The target was an ATP-dependent zinc protease from Nevskiaceae.

Target sequence: MVLPALGWREWVSLPGLGIRQIKAKVDTGARTSAIHAVRIERPSPKRVRFAVRPLQKSTEEIWCEAELIDERWVSDSGGHRELRPVIHTPLILGPHRWQIEVTLTARDNMLFRMLLGRTALEDRYVVDPAASFLMGKRK

Starting minibinder: GIYNEYGEEVYSDEEYAELLAQLYGFMRQYGVPAEEAEAFLAKYRGRKDVTLDEVEEILNLAEDIMHDYERAQ

In silico complex, binder last:
Amino acid sequence: MVLPALGWREWVSLPGLGIRQIKAKVDTGARTSAIHAVRIERPSPKRVRFAVRPLQKSTEEIWCEAELIDERWVSDSGGHRELRPVIHTPLILGPHRWQIEVTLTARDNMLFRMLLGRTALEDRYVVDPAASFLMGKRK
Amino acid sequence: GIYNEYGEEVYSDEEYAELLAQLYGFMRQYGVPAEEAEAFLAKYRGRKDVTLDEVEEILNLAEDIMHDYERAQ
Repeated sequence: MVLPALGWREWVSLPGLGIRQIKAKVDTGARTSAIHAVRIERPSPKRVRFAVRPLQKSTEEIWCEAELIDERWVSDSGGHRELRPVIHTPLILGPHRWQIEVTLTARDNMLFRMLLGRTALEDRYVVDPAASFLMGKRK
Repeated sequence: GIYNEYGEEVYSDEEYAELLAQLYGFMRQYGVPAEEAEAFLAKYRGRKDVTLDEVEEILNLAEDIMHDYERAQ
């Protein structure tokens, strides 16, 4: 079995959220993927509404809405625990499209608004820690 | 300021300076030595001719440096 390689960072699309392109860091230390949202709201018990600023070259914030699948406690590298909403959404990475599970975090980060965890990548890719953007440049 | 192709300001001069200062902080958090972080950023401080493509490149280059230090830990 030969799996294609990813770099340690890649451009992806989240078409179900209306995000044409967002830079993601591959994070094999995390089980579940994460999106960094500048704002997170709960309009109802089964819905989450949140804003993402996907591009470093723009101040545009994109408001997204999704079904709340779960809420999950997640510890960050500083030892803080955060209760995060969990959603499912399609991911496009290079020529591939599939459903992923993603947590939403309120912590701002100017570098990476998205992290790809093991559940998004297992059985699909190997990771080349010395390469970047193997699946394509920002569109 | 730094403008997009539609003539809209994405970073004021003050916001650009703050961007570089925040980037220094991130580099230090990832374990980049102060001298190396300063040497990297010194190339970009005070420039009046930075484009948005260059801002993206600055961030990508800093990410590479931080990644190298993160891997070494």

Every structure and binding outcome here was computed, and none was measured.

## Variant 1

For Q22V/E63D/D64Q/M66W, the prediction was worse binding than the starting design, our first baseline. On the binder's third helix, E63 had formed salt bridges with target R9 and K23, D64 had paired with R9, and M66 had rested on target L111. Q22, on the first helix, had only grazed target M110. The variant could not be placed confidently. Shortening one acid and neutralizing another may have cost those bridges, but no substitution could be singled out.

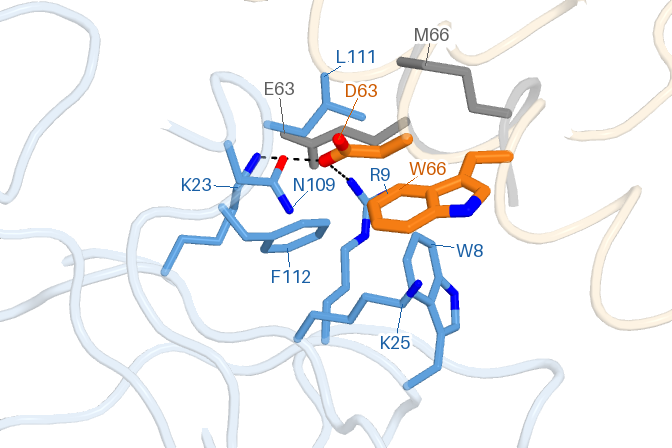
E63D and M66W near target W8, R9, K23 and L111, with old side chains gray, new ones orange and target residues blue. In every panel, a dashed line is a polar contact in that particular model; the text follows the consensus of the predictions, so the two can differ.

## Variant 2

With D53Q, binding probably deteriorated sharply. Binder D53, on the third helix, had made a salt bridge with target K57. Glutamine can form hydrogen bonds but carries no charge, and with it no reliable pose emerged, suggesting that the charge mattered.

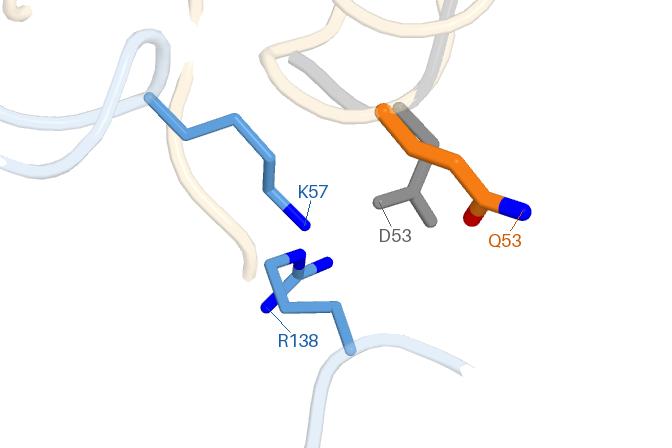
D53Q, overlaid on the baseline pose, beside target K57 and R138.

## Variant 3

In L52Y/N60W/E63M/H67K, the binder's predicted hold was far weaker. All four sites lay on the third helix. L52 had touched target K57, N60 had hydrogen-bonded to target R9 and K23, E63 had bridged that same pair, and H67 had met target W8 and P129. The new arrangement was uncertain. Removing an acid while adding bulk and a lysine plausibly suited this basic surface poorly.

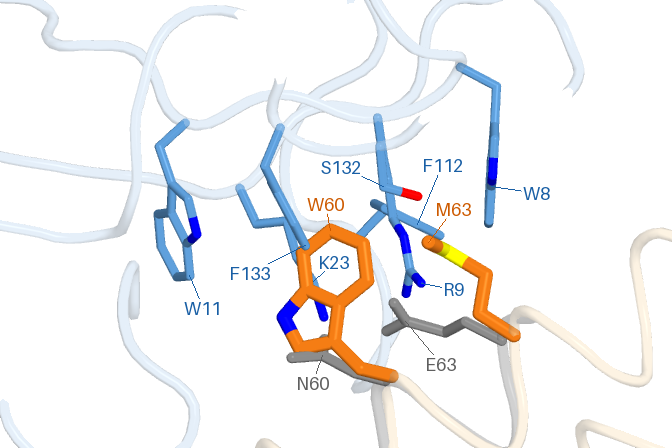
E63M and N60W on the baseline pose, near target W8, R9, K23 and F133.

## Variant 4

For Y11K/L19M/L52R/R71G, the computed verdict was far worse. Binder Y11, in a loop, had hydrogen-bonded to the backbone of target Q56. Binder L19 and L52 had leaned on target M110 and K57, respectively, while R71 had scarcely reached the target. No dependable complex was found. New positive charges near target K57 might have been repelled, though these substitutions were not tested separately.

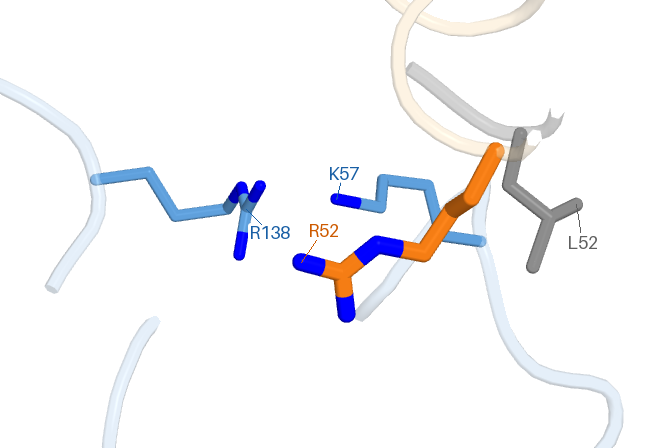
L52R, superimposed on the baseline pose, with target K57 and R138.

## Variant 5

With L19K, binding probably improved. On the binder's first helix, leucine had lain against target M110, whereas lysine donated a hydrogen bond to the backbone of target K57. Binder Y11 shifted its hydrogen bonding from target Q56 to the backbone and side chain of T59. Binder D53 gained a salt bridge with target R138, and binder V10 left target S58.

A long, flexible donor may have suited the exposed backbone of this target loop, although the surrounding shifts could also have helped. L19K was carried forward as the baseline.

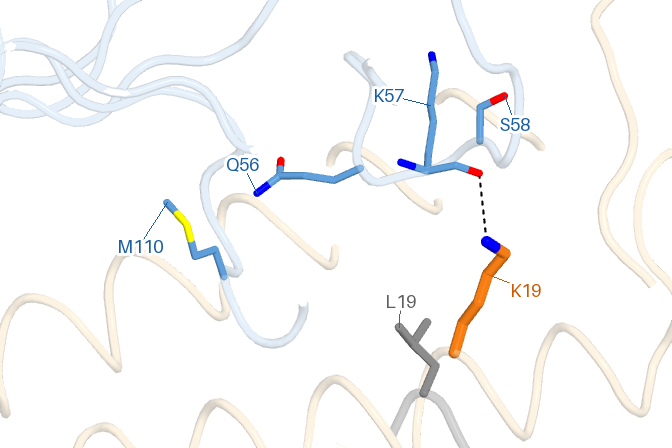
L19K beside target Q56, K57, S58 and M110.

## Variant 6

In E56I, the modelled grip on the target was much weaker. Binder E56, on the third helix, had rested against target W11 in the baseline, and in the starting design it had bridged target K57 and R138. Isoleucine gave no trustworthy pose. A branched hydrocarbon was probably a poor replacement for a flexible acid so close to two positive charges.

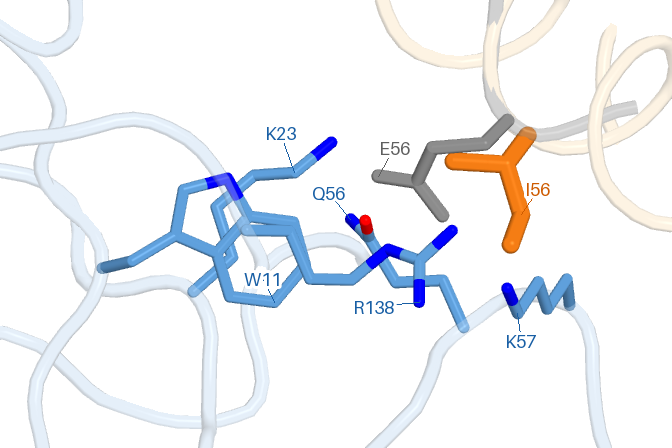
E56I, laid onto the baseline pose, near target W11, K57 and R138.

## Variant 7

For F26N/Y30R/E56S/R71V, the prediction was far poorer binding. On the binder's first helix, F26 had covered target N109, M110 and L111, with Y30 just brushing that region. Binder E56 had met target W11, and binder R71 had been peripheral. Without a credible pose, I could only suspect the lost aromatic packing, the lost acid, or both.

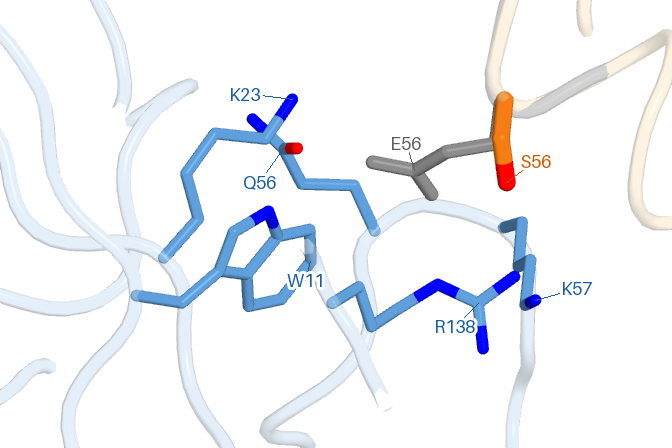
E56S on the baseline pose, with target W11, K57 and R138.

## Variant 8

With F26M/E56I/L59E/N60Q, binding probably fell steeply. The variant altered binder F26's packing around target M110, put a charge where binder L59 had touched target Q56 and K57, and lengthened binder N60 beside target R9, K23 and F133. Its placement was unresolved. E56I had already fared badly alone, so this said little about the other three.

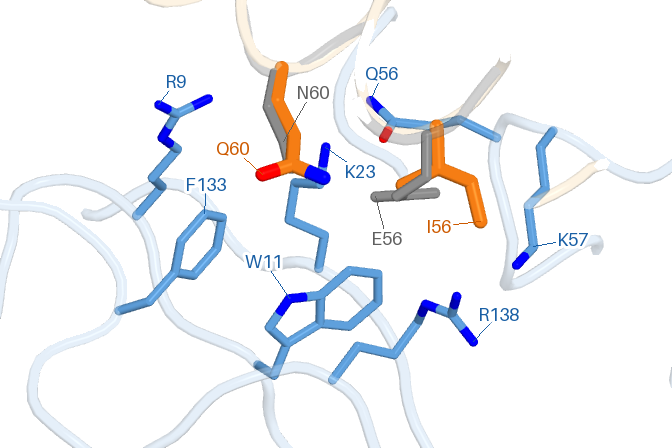
E56I and N60Q, overlaid on the baseline pose, near target R9, W11, K23 and K57.

## Variant 9

In G1R/E5K/V55Y/N60D, the binder's predicted hold was far stronger. On the third helix, D60 kept the asparagine's backbone hydrogen bond with target R9 and its contact with target F133. But where the neutral amide had hydrogen-bonded to target K23, the acid made salt bridges with both R9 and K23. Binder Y55 lay against target K57, as valine had, and binder loop positions 1 and 5 made no lasting contact before or after.

Elsewhere, binder Y11 moved its hydrogen bonding from target T59 to the K57 backbone, binder K19 switched to the backbone of target Q56, and binder L52 reached target S58. Adding a complementary charge without adding bulk made N60D an attractive explanation, but it was never isolated. All four substitutions joined L19K in the baseline.

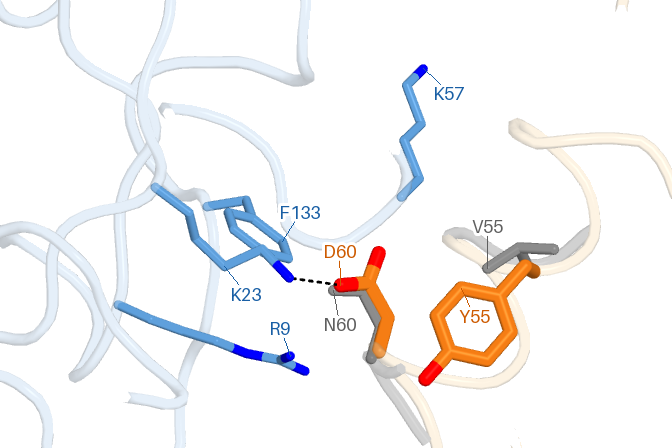
N60D and V55Y with target R9, K23, K57 and F133.

## Variant 10

For D53E, the computed call was worse. Glutamate retained both salt bridges, to target K57 and R138, but binder L52 lost contact with target S58, and binder E63 with target L111. The extra methylene may have nudged the helix. Together with D53Q, this suggested that both charge and length counted here.

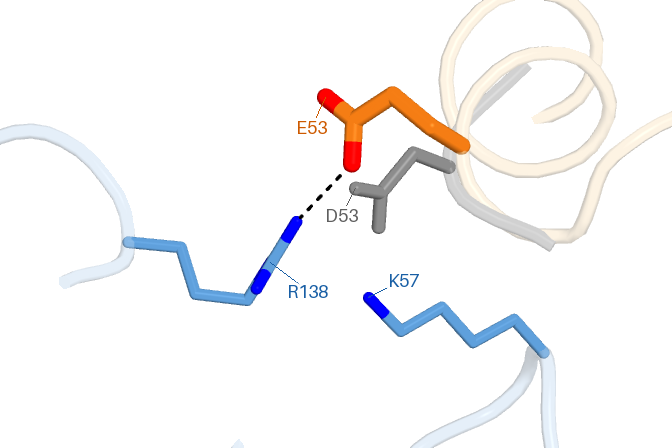
D53E beside target K57 and R138.

## Variant 11

With H67I, binding probably weakened greatly. Near the end of the binder's third helix, histidine had done two jobs, lying against target W8 and hydrogen-bonding to the backbone of target P129. Isoleucine offered neither a flat ring nor a side-chain donor, which may explain why no convincing complex appeared.

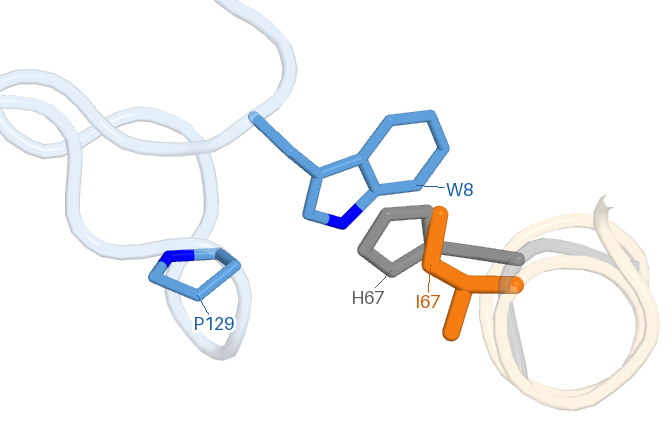
H67I, superimposed on the baseline pose, beside target W8 and P129.

## Variant 12

In L59F, the expected hold on the target was far weaker. On the binder's third helix, leucine had touched target Q56, and phenylalanine reached both Q56 and K57. However, binder F26 came away from target N109 and M110, and binder L52 from target S58. The larger ring seemed to gain its local contact at the expense of the wider fit.

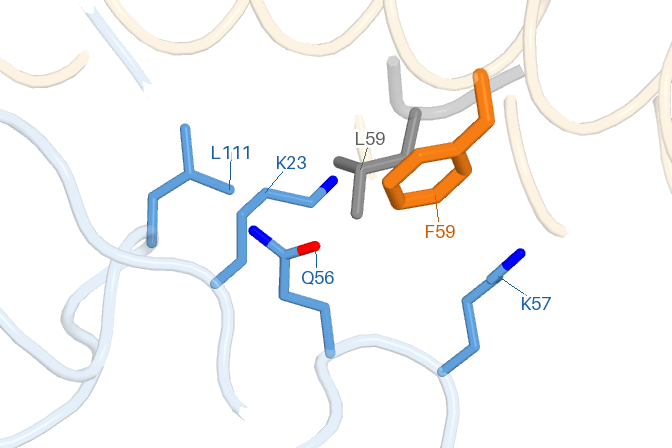
L59F among target K23, Q56, K57 and L111.

## Variant 13

For R1P, the prediction was much worse binding. Neither residue at the binder's N-terminus made a stable contact with the target. Binder K19 lost its hydrogen bond to target Q56, and binder Y30 and L52 parted from target L111 and S58, while binder E63 gained a hydrogen bond to Q56. The contacts did not explain how so remote a substitution had this effect.

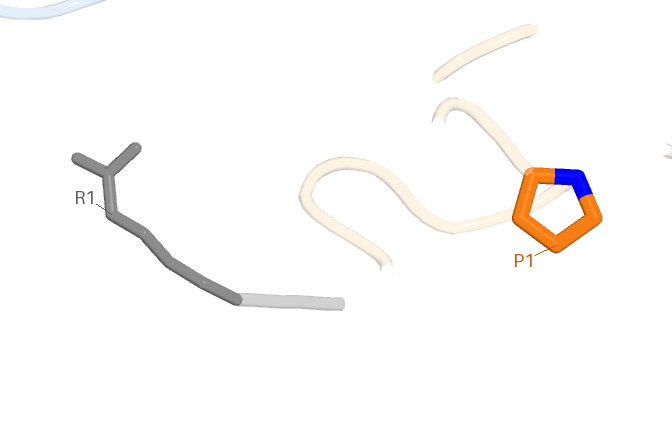
R1P, with the old binder laid onto the new pose and no target residue near enough to draw.

## Variant 14

With L52Q/D60Y/D64I/H67M, binding probably deteriorated severely. Binder D60 and D64 had both paired with target R9, and D60 with target K23 as well. Binder L52 had sat against target K57 and S58, and binder H67 had engaged target W8 and P129. The variant had no well-defined pose. Losing two acids and the histidine was a plausible cause, though their shares remained unknown.

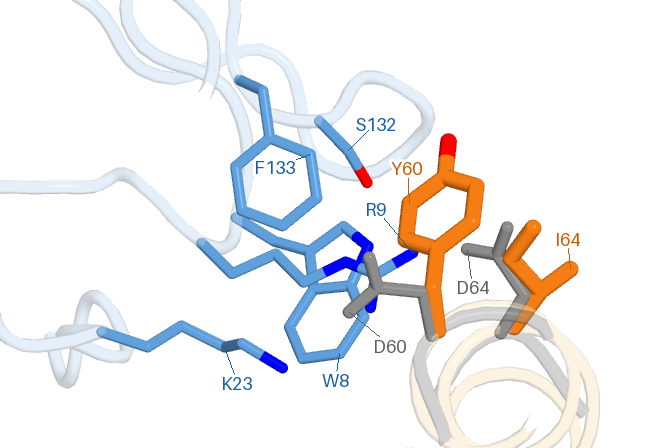
D60Y and D64I on the baseline pose, near target W8, R9, K23 and F133.

## Variant 15

In E63Y, the modelled grip was far weaker. Binder E63 had nestled against target W8, K23, L111 and F112 while its carboxylate bridged R9 and K23. With tyrosine, the binder could not be positioned reliably. The hydrophobic neighbors might have seemed welcoming, but the ring could not replace the charge and may have been too bulky.

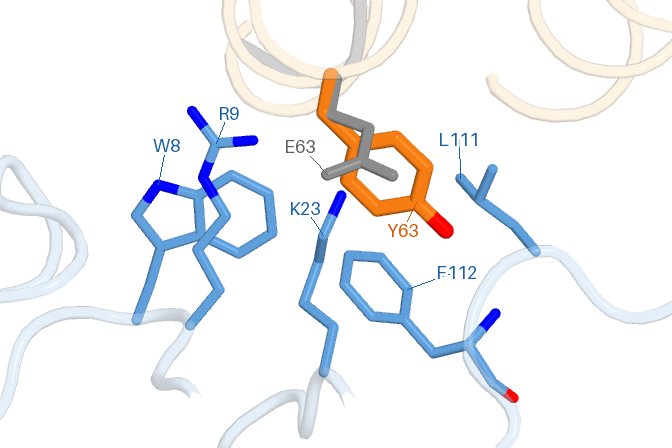
E63Y, laid onto the baseline pose, among target W8, R9, K23, L111 and F112.

## Variant 16

For Y11F, the computed verdict was worse. In the binder's loop, tyrosine had hydrogen-bonded to the backbone of target K57. Phenylalanine merely skimmed that residue, and binder L52 lost touch with target S58. Since the two side chains differ only by a hydroxyl, that group probably helped secure the target loop.

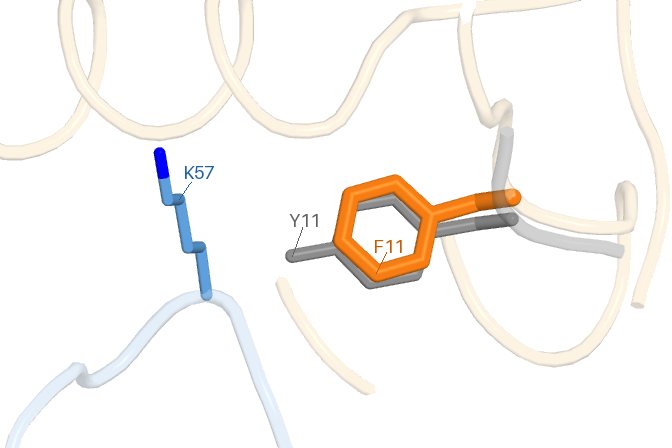
Y11F beside target K57.

## Variant 17

With F26S/E56Q/D64I/R71F, binding probably dropped a long way. Binder F26 had covered target N109 through L111, binder E56 had touched target W11 and bridged K57 and R138, and binder D64 had paired with target R9. Binder R71 had had no steady partner. No pose could be trusted, but removing an aromatic contact and two acids could have loosened several parts of the interface at once.

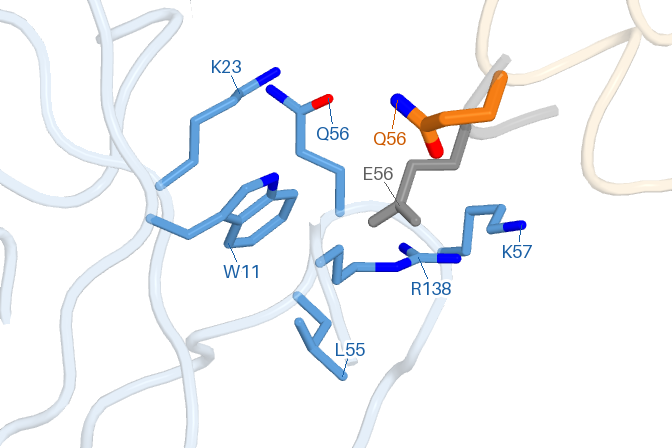
E56Q near target W11, K57 and R138.

## What the predictions favored

The best design was variant 9, carrying G1R/E5K/L19K/V55Y/N60D. It was predicted to bind far better than the start, with a confidently modelled interface.

Final sequence: RIYNKYGEEVYSDEEYAEKLAQLYGFMRQYGVPAEEAEAFLAKYRGRKDVTLDEYEEILDLAEDIMHDYERAQ

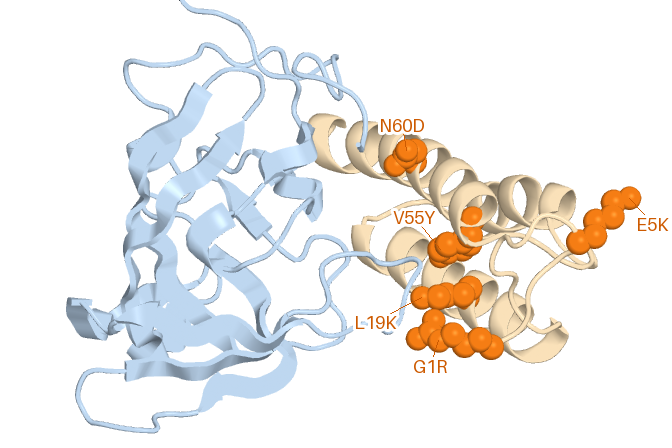
The whole final complex, with the target pale blue, the binder pale orange and side chains that differ from the start as orange spheres.

Above all, the predictions favored an acidic face on the binder's third helix. D53 and E56 met target K57 and R138, D60 and E63 met target R9 and K23, D64 added a bridge to R9, and E70 paired with target K25. Single substitutions supported a short aspartate at 53 and glutamates at 56 and 63. The evidence for 60 and 64 came only from combinations, and 70 was never varied.

Around those charges, the favored binder offered hydrogen bonds to the target's loop backbones, from Y11 to K57, K19 to Q56 and H67 to P129, with the histidine ring also against target W8. Binder F26, Y30 and M66 supplied nonpolar surface around target L111, while binder L52, Y55 and L59 lined the target loop from Q56 to S58.

The predictions argued against neutralizing the acids, lengthening D53, removing the donors at 11 and 67, enlarging L59 to phenylalanine, or putting proline at position 1. They favored side chains that matched this target's positive charges and exposed backbone without crowding the neighboring contacts.